# Fitting an antibody Fv to a DUF3572 protein

How do you bind a surface where greasy helical side chains, scattered charges and glycine-containing loops lie side by side? The first call for a snug fit, the second for polar partners, and the loops offer mostly backbone. That is the problem posed by this site on a DUF3572 domain-containing protein from Rhizobium cremeum. The structures and binding effects described here are computed, not measured.

Target sequence: MKNSNIGVPAEETAVSVLTWLAGEPDMFGRFLALSGTRPDQLRQSIKDPAFLAGMLDFLMAHEPTLLAFCEATGTAPEDVVRASQHYTGPTLGSGEY

Starting Fv: VH: EVQLVESGGGLVQPGKSLKLSCEASGFTFSSYIMHWVRQAPGRGLESVAYINRNGSLTKYADAVKGRFTVSRDNAKNLLFLQMNILKSEDTAMYYCARFLPGFDYWGQGTMVTVSS VL: DIQMTQSPSSLPASLGDRVTINCQASQDVSFLLNWYQQKPGKAPKLLIYYADNLEDGVPSRFSGSGSGRDSSFTISSLESEDIGSYYCQQGMPNSFTFGPGTKLEIK

Numbering runs sequentially along each chain, without an antibody numbering scheme. Binder residues carry VH or VL, and unprefixed residues belong to the target. Each variant is compared with the baseline, meaning the best design so far.

## CDR-L3 and CDR-H2 at the helix edges

VL P93W gives a large predicted loss. The proline rests against W20 and G23, whereas with tryptophan the model finds no reliable placement. The big indole may simply not fit against this helix. The starting Fv remains the baseline.

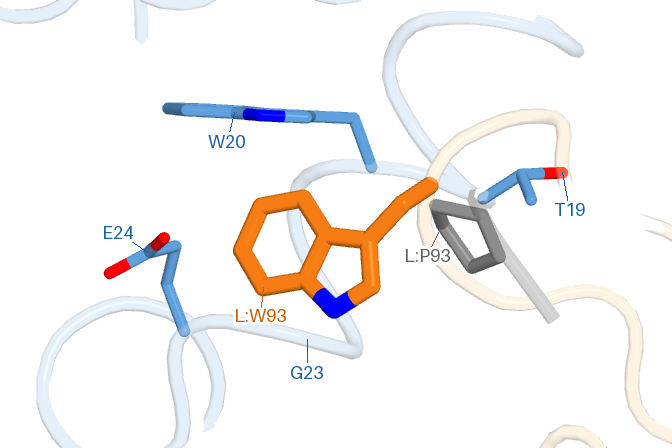
VL P93W near target T19, W20, G23 and E24, with the old side chain gray, the new one orange and target residues blue. Only one of the repeated predictions is pictured each time, with dashes for its possible hydrogen bonds; a bond that most other predictions lack is treated as absent in the text.

With VH L57A, the modelled interaction gets weaker. Leucine in CDR-H2 lies against A72, and the alanine variant's binding geometry is uncertain. A methyl group is probably too short to maintain that nonpolar contact, and leucine stays.

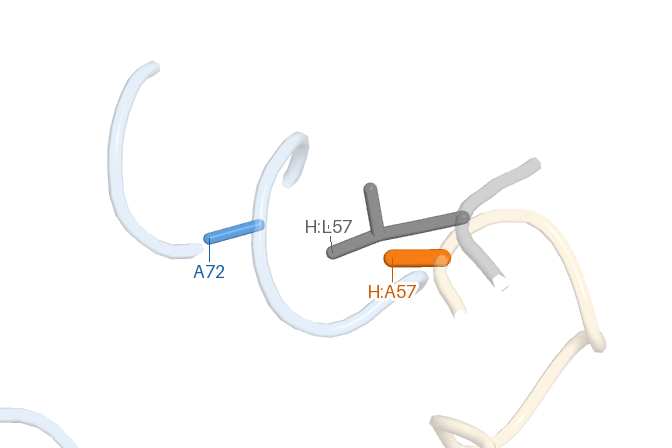
VH L57A beside target A72.

VL S30K+P93W is much less likely to bind, by the model. The serine has no consistent target contact, the proline's fit against W20 and G23 is given up, and neither new residue can be placed with confidence. Tryptophan alone already gives a large predicted loss, so this discarded pair says little about lysine.

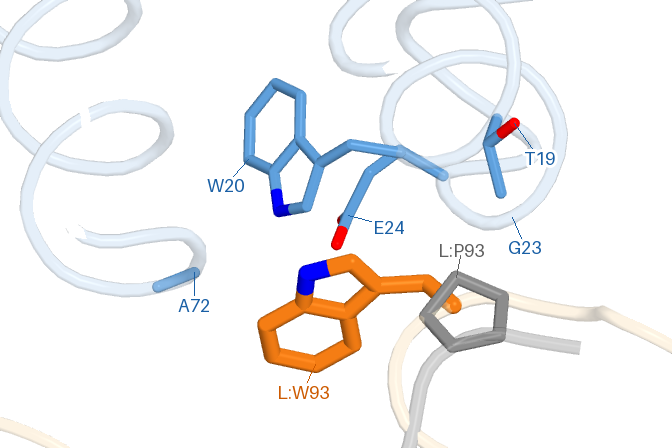
VL P93W with target T19, W20, G23, E24 and A72.

## Over the helix from E12 to G23

VH P101V is predicted to stabilize the complex and becomes the baseline. Both residues touch V15, so the local contact does not explain the result. The new contacts are in CDR-H2: VH Y50 hydrogen-bonds to the A72 backbone, while VH N52 bonds to the E71 backbone and meets G74. Removing proline's constraint on CDR-H3 may let the Fv settle differently.

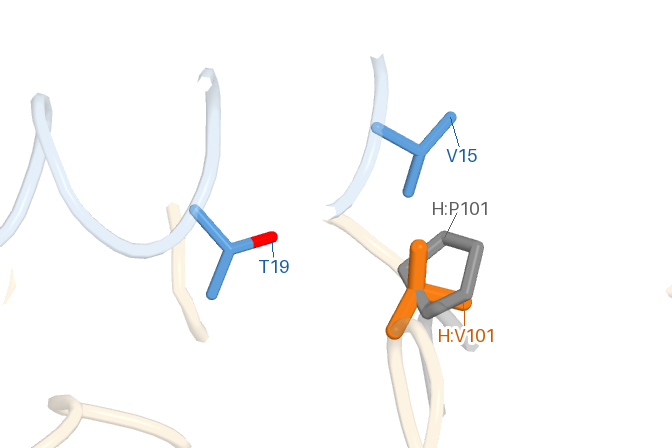
VH P101V next to target V15 and T19.

VL P93I brings a predicted gain and is carried forward. Where proline touches W20 and G23, isoleucine reaches S16, T19, W20 and T73. A medium-sized side chain seems able to use the space between two target helices that tryptophan cannot.

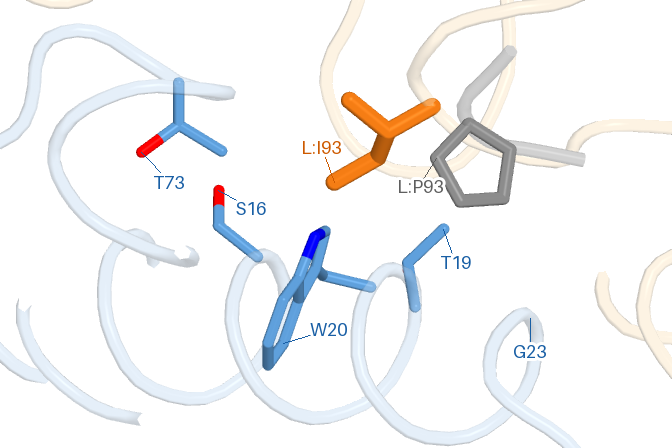
VL P93I among target S16, T19, W20, G23 and T73.

The pair VH N54I+L100F is predicted to be neutral. Isoleucine only grazes G74, which asparagine contacts properly, and phenylalanine covers the same E12 and V15 as leucine. VH Y32 also loses its packing against E12. The added hydrophobic bulk finds no new partner, and the baseline is unchanged.

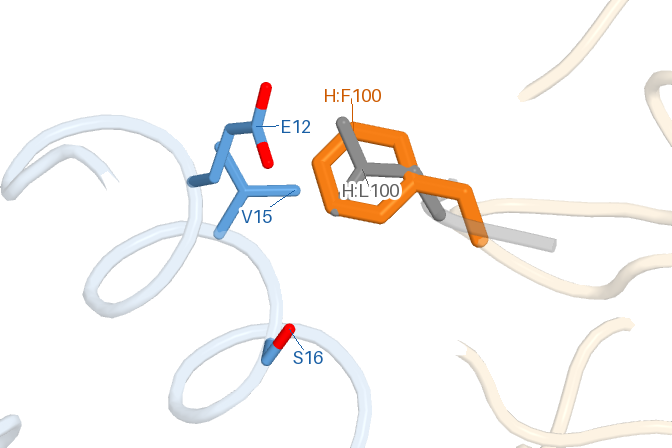
VH L100F with target E12, V15 and S16.

For VL S30I+M92T, the modelled interaction gets much weaker. Isoleucine turns serine's glancing approach to A22, F28 and L42 into a real contact with F28, and threonine touches G23 as methionine does. However, VL L32 loses T19. Two beta-branched residues might disturb the neighboring loops, but neither can be blamed individually, and neither is kept.

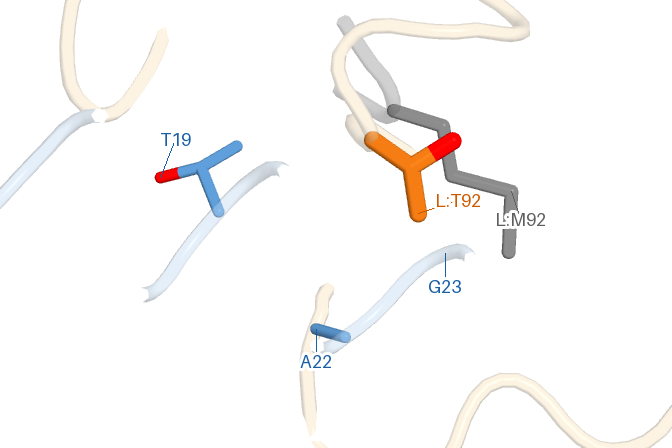
VL M92T beside target T19, A22 and G23.

## The VH loops facing T73 and T19

VH N52H is predicted to destabilize the complex severely. Asparagine hydrogen-bonds to the E71 backbone and sits against T73 and G74, while histidine holds no steady contact. The pose shifts, and VH R53 loses both its backbone hydrogen bond to T73 and its packing with T73 and G74. The ring is probably too bulky this close to the target's main chain, so asparagine remains.

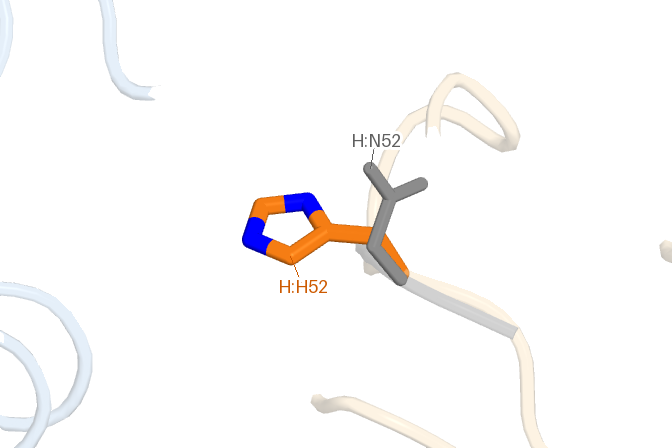
VH N52H, with the old binder laid onto the new pose and no target residue close enough to draw.

A large predicted loss follows from VH F99Y. Phenylalanine contacts T19, but tyrosine makes no lasting contact with the target. The only chemical difference is a hydroxyl, which may lack room or a hydrogen-bond partner here. The baseline keeps phenylalanine.

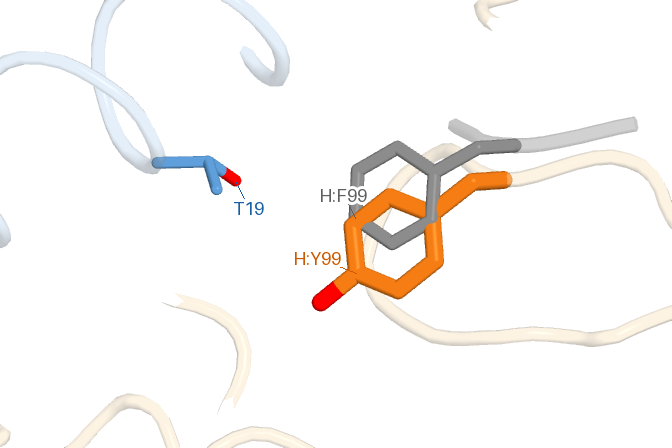
VH F99Y near target T19.

## The N-terminal loop and R43

VH S31Y+VL A51D is predicted to be beneficial, and both replacements enter the baseline. Serine only brushes G7, V8, P9 and E12, whereas tyrosine lies along G7, V8 and P9 and hydrogen-bonds to the G7 backbone. In CDR-L2, aspartate converts alanine's marginal contact with R43 into packing and a salt bridge, alongside VL D52. VH Y32 gives up its hydrogen bond and packing with E12. Both replacements make chemical sense, but their shares of the gain cannot be separated.

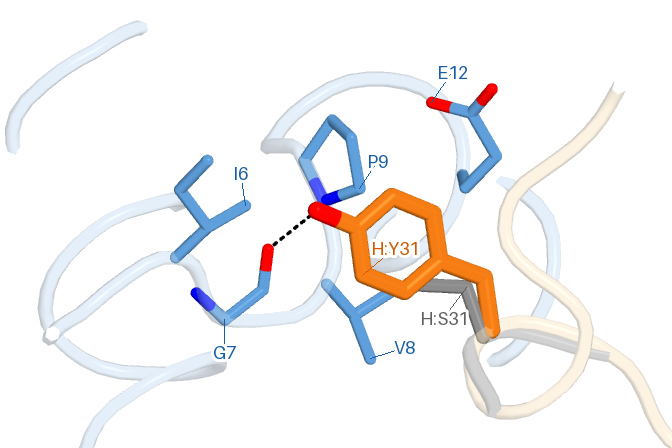
VH S31Y with target I6, G7, V8, P9 and E12.

VH Y31L makes the Fv far less likely to bind, by the model. Leucine keeps only P9, losing V8 and both the packing and hydrogen bond at G7. VH R53 also loses V8, and the return of VH Y32 to E12 does not compensate. Hydrophobicity alone appears insufficient, and the flat ring and hydroxyl of the retained tyrosine seem better suited to this exposed backbone.

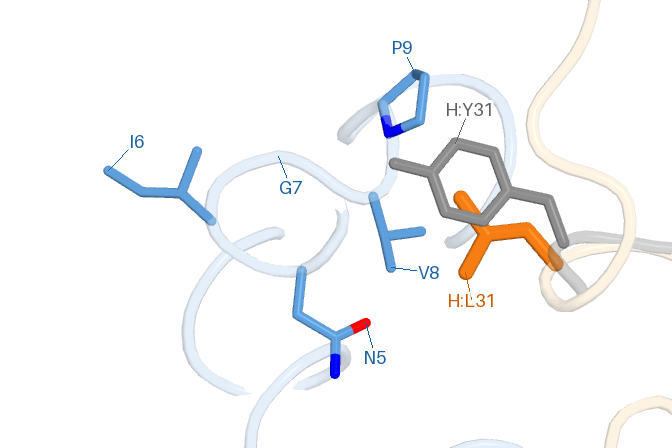
VH Y31L beside target N5, I6, G7, V8 and P9.

VH Y31S+V101K is predicted to be deleterious and is dropped. Serine again merely skims the N-terminal loop, and lysine trades valine's contact with V15 for a faint touch on V15 and T19. VH Y32 regains E12. Either replacement could account for the loss. It is milder than with VH Y31L, which suggests that leucine carries a cost beyond removing tyrosine.

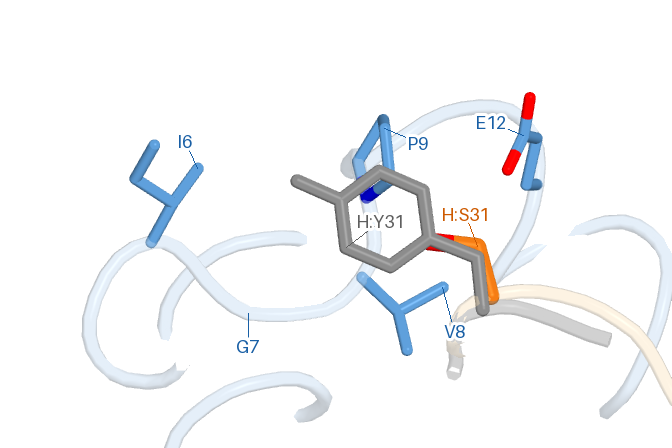
VH Y31S with target I6, G7, V8, P9 and E12.

## Around K47, E71 and G23

VL N53R leaves the modelled interaction about the same. Asparagine hardly reaches K47, while arginine lies against it and brings two positive charges close together. Added contact and repulsion may cancel, and the replacement is not adopted.

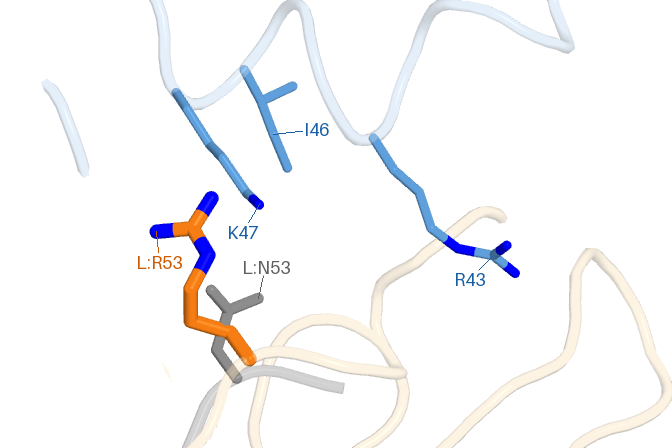
VL N53R near target R43, I46 and K47.

VH N52A produces no clear predicted gain or loss, so the baseline stands. Alanine keeps T73 but gives up G74 and the hydrogen bond to the E71 backbone. Elsewhere, VH Y32 recovers E12 and VL N53 hydrogen-bonds to K47. Taken with the histidine variant, this suggests that small size matters more here than the amide's hydrogen bond.

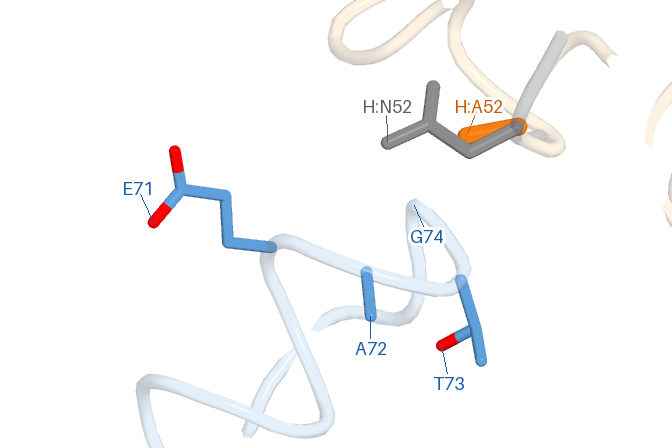
VH N52A beside target E71, A72, T73 and G74.

VL I93Q is predicted to be neutral and is not carried forward. Isoleucine's contacts with T19, W20 and T73 give way to a backbone-to-backbone hydrogen bond with G23. VH Y32 regains E12, while VH R53 loses V8 and VH L57 loses A72. The position apparently accepts medium-sized residues, polar or nonpolar, through different contacts.

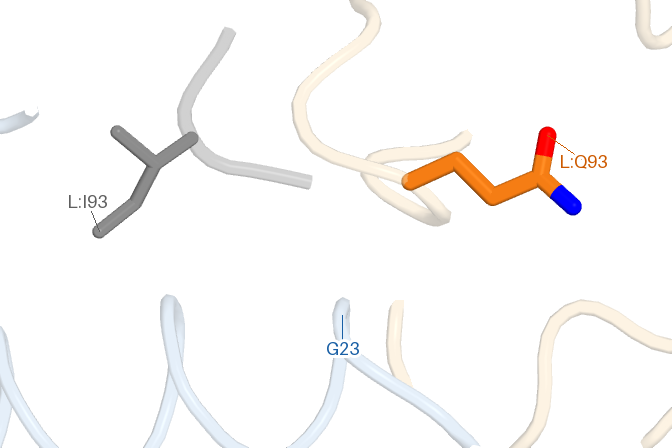
VL I93Q with target G23, the old binder laid onto the new pose.

## The whole interface

The best design combines VH S31Y+P101V with VL A51D+P93I. By the model, it is far more likely to bind than the starting Fv, and its interface is predicted with confidence.

Final Fv: VH: EVQLVESGGGLVQPGKSLKLSCEASGFTFSYYIMHWVRQAPGRGLESVAYINRNGSLTKYADAVKGRFTVSRDNAKNLLFLQMNILKSEDTAMYYCARFLVGFDYWGQGTMVTVSS VL: DIQMTQSPSSLPASLGDRVTINCQASQDVSFLLNWYQQKPGKAPKLLIYYDDNLEDGVPSRFSGSGSGRDSSFTISSLESEDIGSYYCQQGMINSFTFGPGTKLEIK

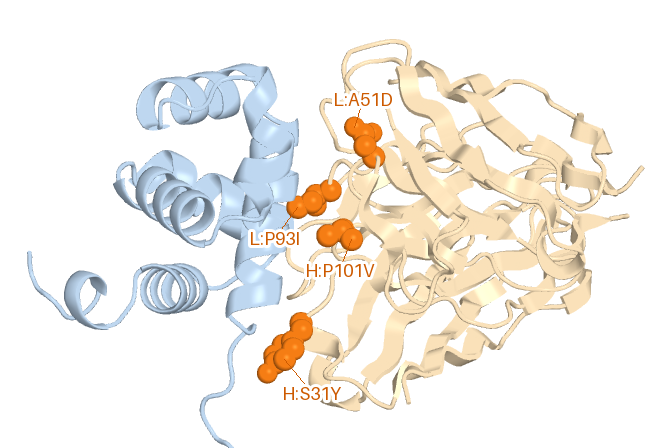
The final complex, with the target pale blue, the binder pale orange and side chains that differ from the start as orange spheres.

The predictions favor close-fitting nonpolar contacts on the helices: VH L100 and VH V101 over V15, VH F99 facing T19, and VH L57 against A72. At VL 93, they favor a medium-sized residue such as isoleucine or glutamine. VL F31, VL L32 and VL Y50 cover the patch formed by L18, T19, A22, F28, L42 and I46, although no variant tests them.

At the polar margins, the favored design has tyrosine at VH 31 along G7 to P9, and aspartates at VL 51 and VL 52 facing R43, with the value of VL D51 never isolated. A small residue at VH 52 appears to let VH R53 keep its backbone bond to T73.

The predictions argue against tryptophan at VL 93, histidine at VH 52, tyrosine at VH 99, leucine at VH 31 and alanine at VH 57. They also disfavor VL S30I+M92T and VH Y31S+V101K as pairs.